Engineer: The starting design is an 89-residue minibinder: SLKDLIRFLRVLLEELWQPNELETPKLSATKKEIRSLSDKILKAAENGDVKAMNENAAKAVPESDLFLDALDEDDAALAARKAATGESN

Its target is 2-dehydropantoate 2-reductase from Hoeflea: MSLAGGNNGMPRIGIMGAGAIGLYVGGMLATAGARVTFAARGRTLDALSRGLAVTRIGGFKAELKPERYRAGGVSELAGCDVILFCTKSGDTEDAARELEGVLSKPVTVISLQNGVGNIDLLSSSLPGHEIVAGTVPFNVVRMSPNAVHCAMTGRVLIGPGAASQRLVEAVQGSPLAIEIRDDINAVLWGKLMLNLNNGLNVVSGVPLRQQFTDPGYRQVLAMAMDELLAALDAAGIEPAGATRTSPRLIPKVLRLPTWLFRIIARQQLRMDATARSSSWDDLKAGRVPETAFLNGAVCRLAETQGLQAPVNRFISDMVEQAFAAGASPEMTGPQLLARVRTALN

Folding the sequences together gives this model.
């Protein structure tokens, strides 16, 4: 028995969180002809009345007229069959409560958020709805309130669920692919390995390319990753990559001498000399930190296994202090490594 | 273990050192020198020869700068060639 669906049988897709990821994935779905509704506010909502520009490396450009989608407040999502949940992780609980307040029928909610722990919050905040994990293993830059650009290739990865195959089909006709992964949780943990860098970047306050050429910062990051791997091993979880490269290799590469690291990681270091992490951007913008869903997730996993994650806890505490102060402590690699070693003793 | 790390690095370095058909002579020469120093460092590590490890590592630092410069020049030449032919990968 099916519920009354959309006019053409296509799913109605809601985007909760019209930031860079939400505009990009929603825009690609709209490009493919899907029925997309953005929950947006402020300057983004005003700008969406004029259209949405989506661009991608390799020359893809779409300029979507406003008729190609719907945009409005969260209440506009009430008729959607599937919701892509794209808010910053720090906003998950409040955004989920707002969404719950407008939904009158069971829907599928797919999280495309960073970090680990969003699924638990979404499940508790949205009882009676299907919660599906997902991830976006590529970066999207917000060029303006209604323009987004992706400078890399990649697929959106989602877990199996009632709406997952329909979403895969709905994006066909755009250059974006969505892949269903039975091991989505392992992929989230694998991506978390890389995302542990975000808190470190807040503590360092330096551009990422500079940070990665400093062996002190690299060693601290590798130590934080070792704690995650130990907790994953104890929990019987094998982390997976979005690609073929094993996440387990990353801490070994980080520990290489800088001259060799620069050679091996050359492609990853090809970035703007001034580029910083999204967590540093959040600090400068006065937004809520995502650290509870990054380093904090490692601490929680370790705790469930009777282990400790002192490096991750130390970084998490330093990030919380930085956000409270509104400024990076700007610790050097040697200073941070010394502080971490003292904390471990 | 150290032996396992050395095996991992040898495999990783072998993939990195594969010839590139668009390689300039400068890139080829610096790649060979960096490979030679890397092999000496790894052999010294296998033998526990800290002095040899440090001596070859010290030589690798300035050579890595030359190698990275050569890589940047090679990438610029490849990009220019692709632009002139209208090809993309």
């Amino acid at each position: 028995m099916s519920l009354a669906g959309g006019n053409n049988g296509m799913p109605r897709i809601g985007i909760m969180g019209a930031g860079a990821i939400g505009l990009y994935v929603g825009g690609m779905l709209a490009t493919a002809g899907a029925r997309v509704t953005f929950a947006a506010r402020g300057r983004t909502l005003d700008a969406l009345s004029r259209g949405l520009a989506v661009t991608r490396i390799g020359g893809f450009k779409a300029e979507l007229k406003p008729e190609r989608y719907r945009a409005g407040g969260v209440s506009e999502l009430a008729g959607c069959d599937v919701i892509l949940f794209c808010t910053k992780s720090g906003d998950t609980e409040d955004a989920a409560r707002e969404l719950e307040g407008v939904l009158s029928k069971p829907v599928t909610v797919i999280s495309l958020q960073n970090g680990v722990g969003n699924i638990d919050l979404l499940s508790s905040s949205l009882p009676g709805h299907e919660i599906v994990a997902g991830t976006v293993p590529f970066n999207v830059v917000r060029m303006s309130p209604n323009a987004v650009h992706c400078a890399m290739t990649g697929r959106v990865l989602i877990g199996p669920g009632a709406a997952s195959q329909r979403l895969v089909e709905a994006v066909q006709g755009s250059p974006l692919a969505i892949e269903i992964r039975d091991d989505i949780n392992a992929v989230l943990w694998g991506k978390l390995m890389l995302n542990l860098n975000n808190g470190l970047n807040v503590v360092s306050g330096v551009p990422l390319r500079q940070q990665f050429t400093d062996p002190g910062y690299r060693q601290v990051l590798a130590m934080a990753m070792d704690e995650l791997l130990a907790a994953l091993d104890a929990a019987g979880i094998e982390p997976a990559g979005a690609t073929r490269t094993s996440p387990r290799l990353i801490p070994k590469v980080l520990r290489l001498p800088t001259w060799l690291f620069r050679i091996i990681a050359r492609q990853q270091l090809r970035m703007d000399a001034t580029a910083r992490s999204s967590s540093w951007d959040d600090l400068k913008a006065g937004r809520v930190p995502e650290t509870a869903f990054l380093n904090g997730a490692v601490c929680r996993l370790a705790e469930t296994q009777g282990l400790q994650a002192p490096v991750n806890r130390f970084i998490s505490d330093m990030v919380e202090q930085a956000f409270a102060a509104g400024a990076s402590p700007e610790m050097t690699g040697p200073q941070l490594l010394a502080r971490v070693r003292t904390a471990l003793n | 273990s150290l032996k396992d790390l050395i095996r991992f690095l040898r495999v990783l370095l072998e993939e990195l050192w594969q010839p590139n058909e668009l390689e300039t002579p400068k890139l080829s020469a610096t790649k060979k020198e960096i490979r030679s120093l890397s092999d000496k460092i790894l052999k010294a590590a296998e033998n526990g020869d800290v002095k040899a490890m440090n001596e070859n590592a010290a030589k690798a630092v300035p050579e890595s700068d030359l190698f990275l410069d050569a890589l940047d020049e090679d990438d610029a030449a490849l990009a220019a060639r692709k632009a002139a032919t209208g090809e993309s990968n």

How does it sit?

Analyst: These structures and binding changes are computed predictions, not observations. Binder helix 1 lays F8, L9, L12 and L16 along a mostly hydrophobic target patch. I34 and I41 in helix 2 join A60 and S64 in helix 3 around the target's W259. Further along helix 3, D65, D72 and D75 form salt bridges with target arginines R262, R266 and R270. Throughout, residues numbered above 200 are the target's.

Engineer: Would L to K at position 9 be worth keeping?

Analyst: No, predicted binding declines. L9 rests against L256, whereas the lysine variant has no reliable pose. A charge probably suits that hydrophobic contact poorly.

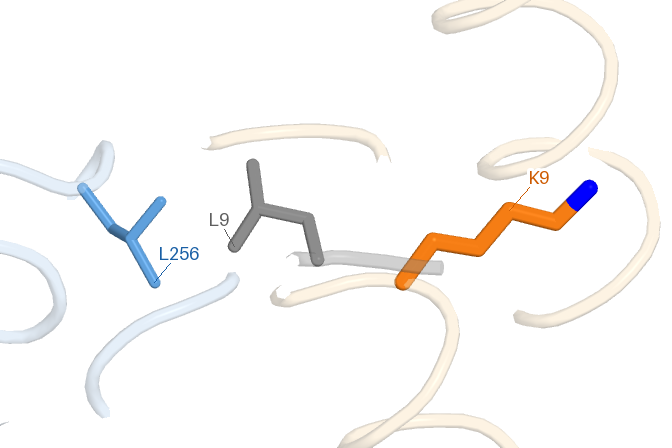
L to K at position 9 beside L256, with the old side chain gray, the new orange and target residues blue. In every panel, a dashed line is a polar contact in that particular model; a bond that most other predictions lack is treated as absent in the text.

Engineer: I only have budget for improvements. Does S to A at position 64 qualify?

Analyst: It doesn't; modelled binding goes down. S64 touches W259, and with alanine the binder cannot be placed confidently. The lost hydroxyl may matter.

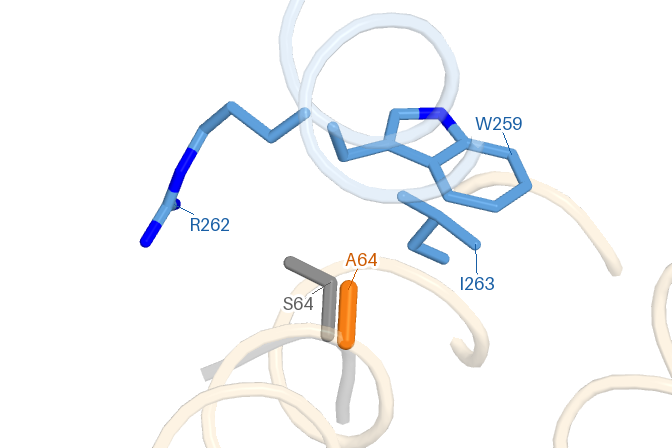
S to A at position 64, with target W259, R262 and I263.

Engineer: Is L to V at position 16 deleterious?

Analyst: No, predicted binding improves greatly, making this the baseline. L16 touched I263, while V16 has no steady contact. Elsewhere D4 gains a salt bridge to K252, and F8 replaces L9 against L256. The shorter side chain may let helix 1 settle better.

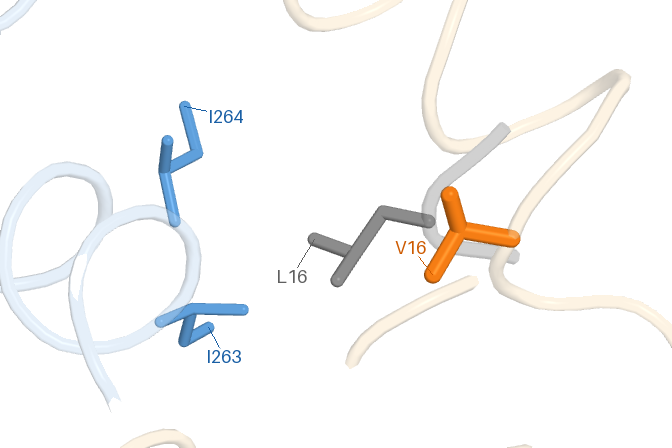
L to V at position 16, with target I263 and I264.

Engineer: Are A to L at position 60 and D to Y at position 65 worth adopting together?

Analyst: No, computed binding falls sharply, leaving no dependable pose. Leucine may crowd W259 where alanine fit, and tyrosine gives up the salt bridge to R262. Either could be responsible.

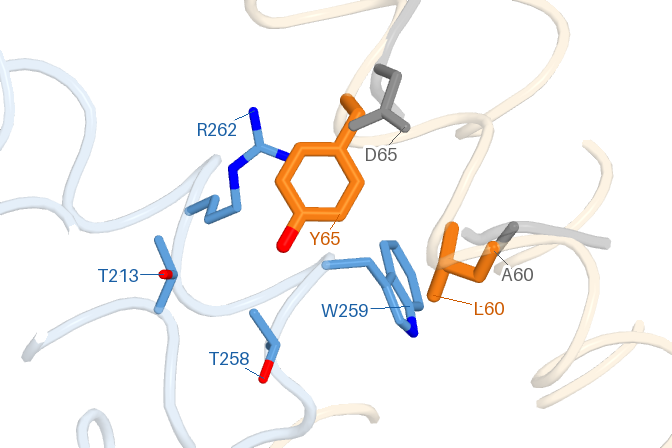
A to L at position 60 and D to Y at position 65, overlaid on the baseline pose near target W259 and R262.

Engineer: Does K to P at position 3 with E to M at position 15 earn a place?

Analyst: It doesn't; expected binding drops steeply, and placement becomes uncertain. Neither original helix 1 residue touches the target steadily, so contacts don't explain this.

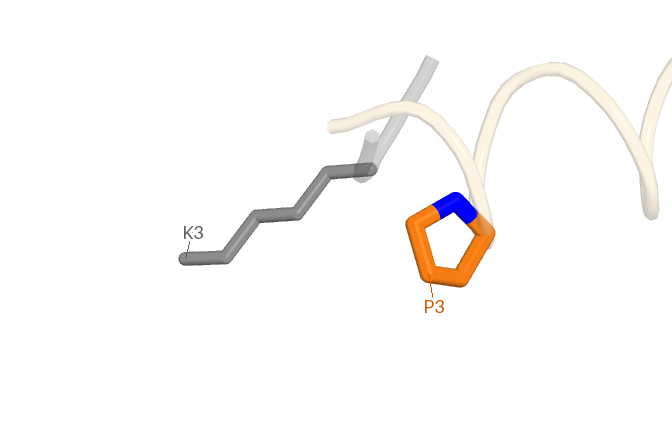
K to P at position 3, overlaid on the baseline pose.

Engineer: Is D to Q at position 75 harmful?

Analyst: Yes, severely, in the prediction. D75 bridges to R266 and R270, while neutral glutamine holds neither. The binder shifts, gaining hydrophobic contacts along helix 1 but losing D4's bridge to K252. The aspartate appears to anchor helix 3.

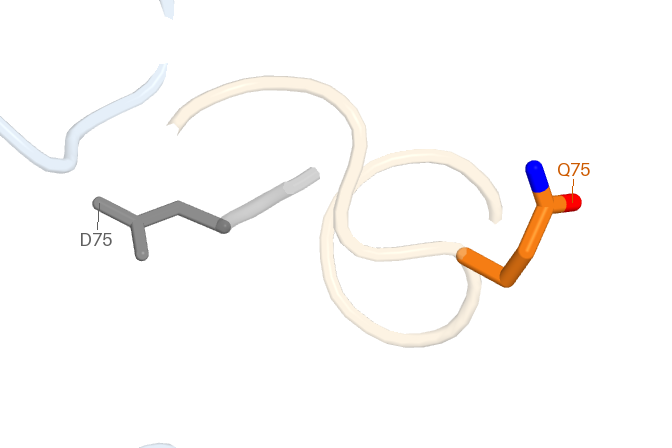
D to Q at position 75, with the old binder overlaid on the new pose.

Engineer: Would you keep I to V at position 41?

Analyst: Yes, modelled binding improves, and this becomes the baseline. Both residues touch W259, but the pose moves: L5 replaces D4 and F8 against K252, F8 reaches L249, and L9 regains L256. Trimming one carbon may allow that reseating.

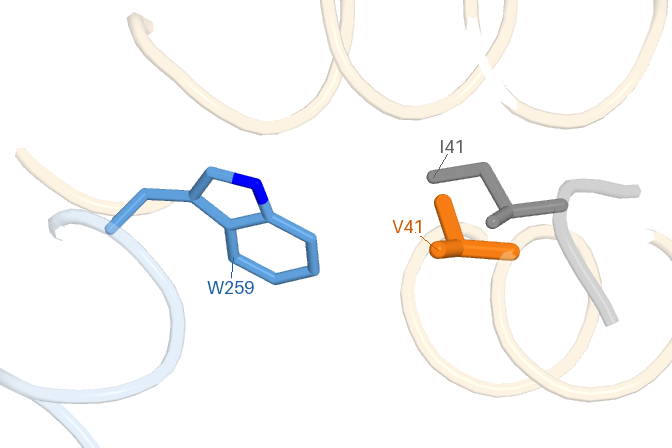
I to V at position 41, beside target W259.

Engineer: Does K to P at position 3 with F to H at position 8 make my budget?

Analyst: It does; predicted binding rises, and both swaps join the baseline. Position 3 still has no steady contact. H8 keeps L249 but lets go of T245, while L12 gains L249 and I264, and L68 loses I263. The smaller ring may make room for L12, though neither swap is isolated.

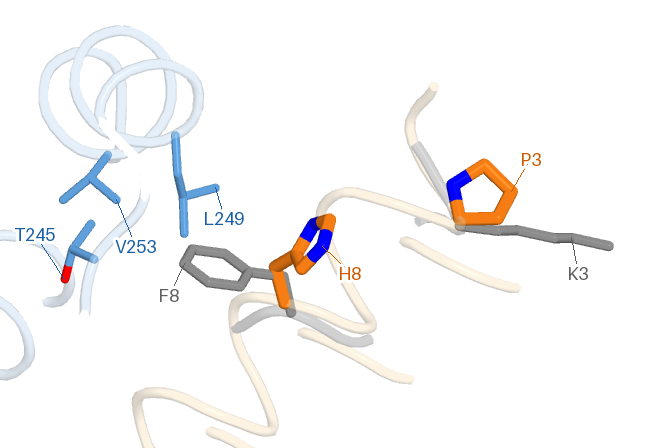
F to H at position 8 and K to P at position 3, with target T245, L249 and V253.

Engineer: Is E to W at position 15 with S to V at position 38 deleterious?

Analyst: No, it is predicted to be about neutral, so the baseline stays. W15 trades glutamate's salt bridge with R244 for packing against it. In helix 2, V38 keeps serine's W259 contact and adds L260, but L13 loses L260 and I34 loses W259. Gains and losses may cancel.

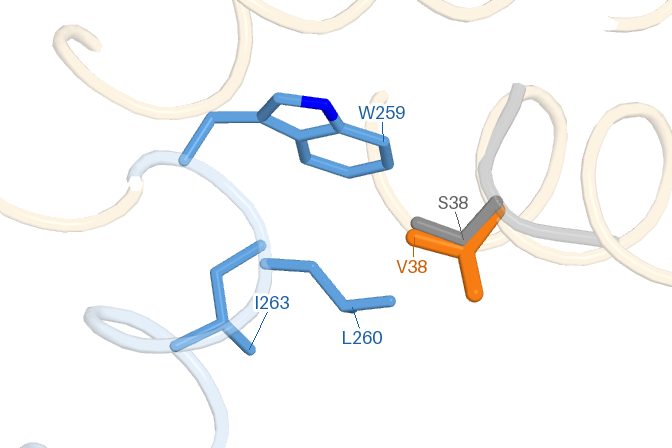
S to V at position 38, with target W259, L260 and I263.

Engineer: Would E to P at position 14 with D to E at position 75 be worth keeping?

Analyst: No, computed binding declines heavily, with no trustworthy pose. E14 has no steady target contact, but proline could disrupt helix 1. Glutamate keeps D75's charge yet may be too long for its bridges to R266 and R270. The effects can't be separated.

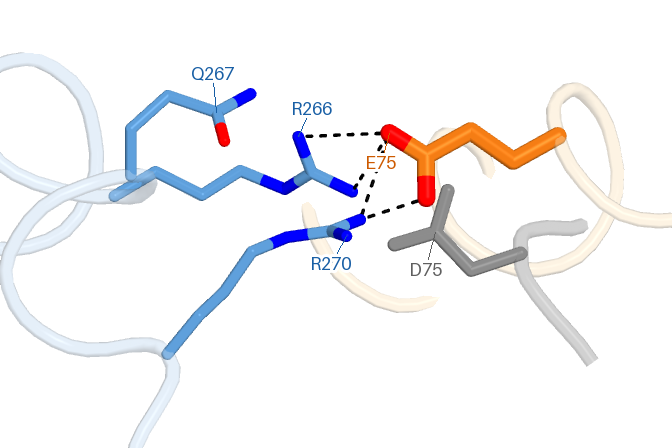
D to E at position 75, with target R266, Q267 and R270.

Engineer: Does S to M at position 64 qualify as an improvement?

Analyst: It doesn't; predicted binding is far weaker, and no clear pose emerges. S64 now sits against both W259 and I263, where methionine probably lacks room.

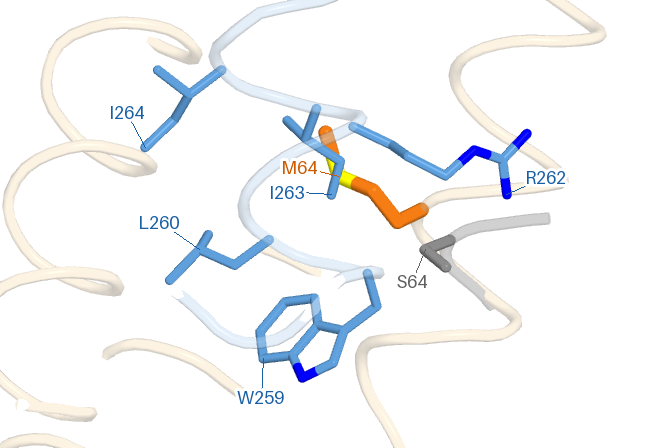
S to M at position 64, overlaid on the baseline pose near target W259 and I263.

Engineer: Does A to M at position 60 with D to Q at position 65 hurt?

Analyst: Yes, modelled binding suffers greatly, and the pose is uncertain. Again, added bulk beside W259 accompanies removal of the charge that pairs with R262, so neither swap alone can be blamed.

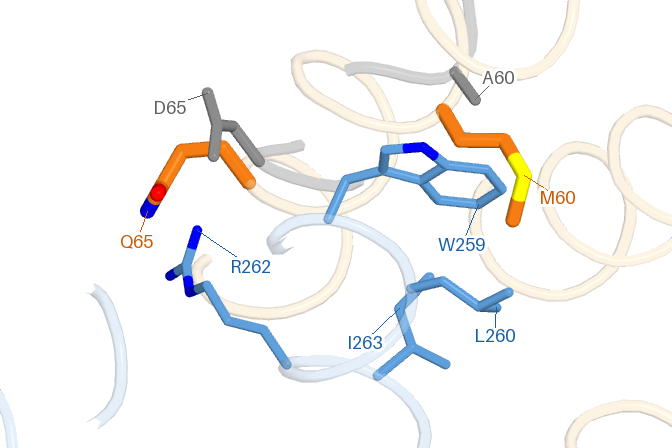
A to M at position 60 and D to Q at position 65, overlaid on the baseline pose near target W259 and R262.

Engineer: Is S to T at position 64 worth adopting?

Analyst: Not especially; expected binding barely changes, and serine stays. Threonine retains W259 and I263. V16 gains R266, while L68 and D72 lose it and F67 leaves I263. Given the alanine and methionine variants, this site seems to prefer a small side chain with a hydroxyl.

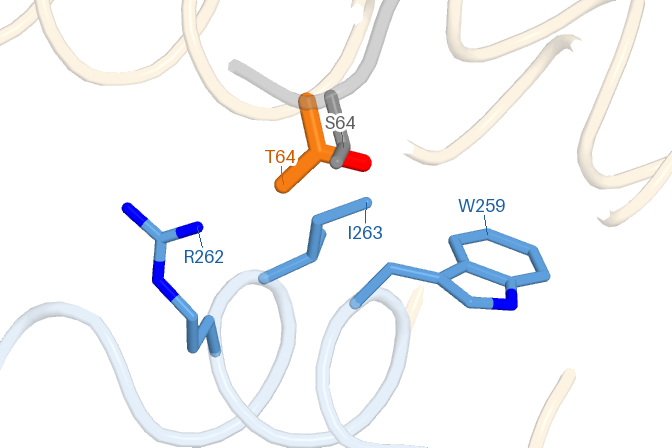
S to T at position 64, with target W259, R262 and I263.

Engineer: Does H to K at position 8 with V to M at position 41 merit the budget?

Analyst: It doesn't; predicted binding goes far down. K8 still touches L249 and M41 still touches W259, but the binder shifts, and L68 and D72 lose R266. Either longer side chain might displace it.

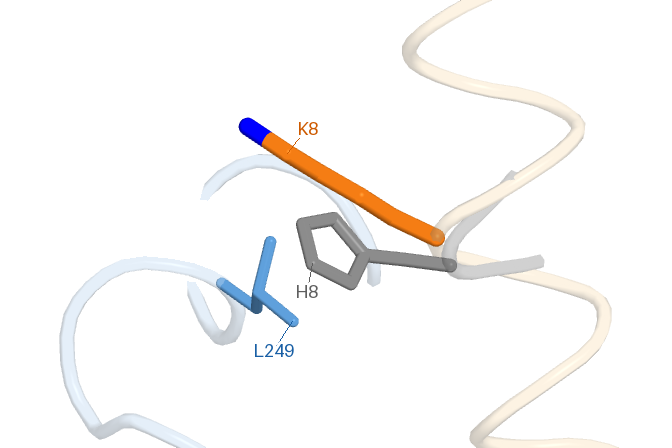
H to K at position 8, beside target L249.

Engineer: Is S to V at position 38 deleterious alone?

Analyst: No, computed binding is roughly level, and the baseline stands. Valine again keeps W259 and adds L260, while L13, V16 and I34 lose L260, I263 and W259 respectively. This suggests the earlier tryptophan at position 15 is also near neutral.

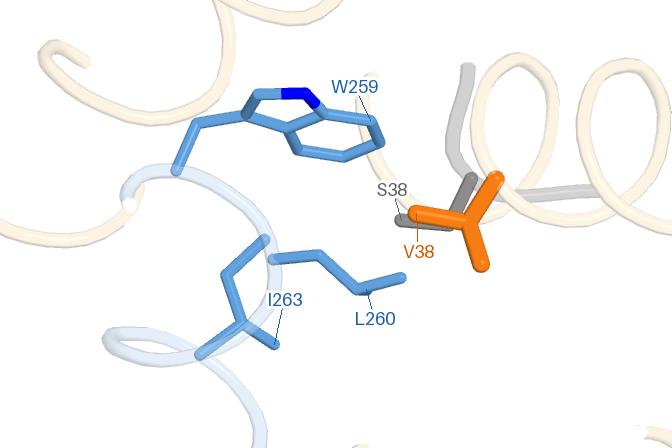
S to V at position 38, near target W259, L260 and I263.

Engineer: Would you keep L to R at position 5 with L to A at position 9?

Analyst: No, predicted binding drops sharply. R5 exchanges leucine's packing against K252 for a hydrogen bond to R255's backbone, and A9 still touches L256. H8 picks up K252, and V16 and F67 reach R266, but S64 loses W259, and L68 and D72 lose R266. One or both leucines probably help seat the binder.

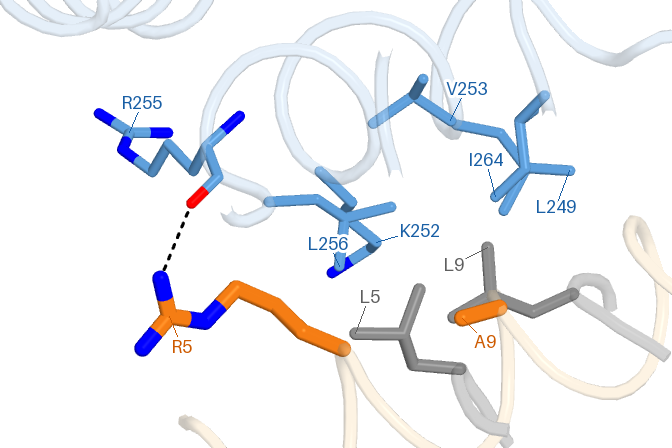
L to R at position 5 and L to A at position 9, with target K252, R255 and L256.

Engineer: Which variant is best overall?

Analyst: The one carrying P3, H8, V16 and V41, with a confidently modelled interface and far better predicted binding than the start: SLPDLIRHLRVLLEEVWQPNELETPKLSATKKEIRSLSDKVLKAAENGDVKAMNENAAKAVPESDLFLDALDEDDAALAARKAATGESN

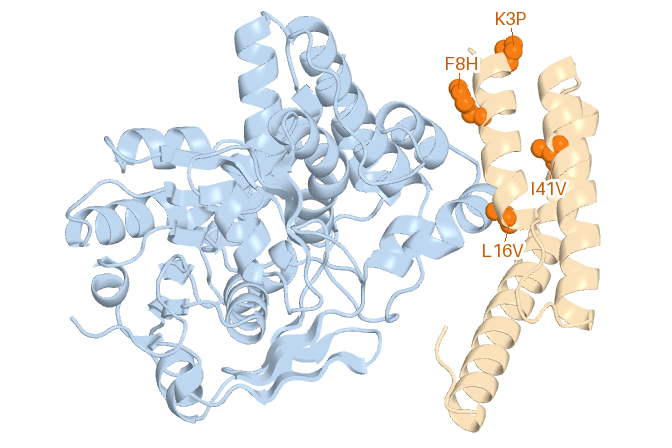
The final complex, with the target pale blue, the binder pale orange and side chains that differ from the start as orange spheres.

Engineer: What does this target want from a binder?

Analyst: The predictions favor a snug enclosure of W259 by I34, S38, V41, A60, V61 and S64, with valine over isoleucine at 41 and serine or threonine at 64. They favor leucines at 5, 9, 12 and 13 along the hydrophobic patch, with H8 beside L249 and a compact valine at 16. Aspartates at 65, 72 and 75 meet the target's arginines, with the clearest evidence for D75, while F67, L68 and L71 pack alongside. E15's salt bridge looks replaceable.

They disfavor lysine at 9, bulk at 64 and neutralizing 75. Less certainly, because those swaps come in pairs, they argue against enlarging 60, neutralizing 65 or placing proline deep in helix 1.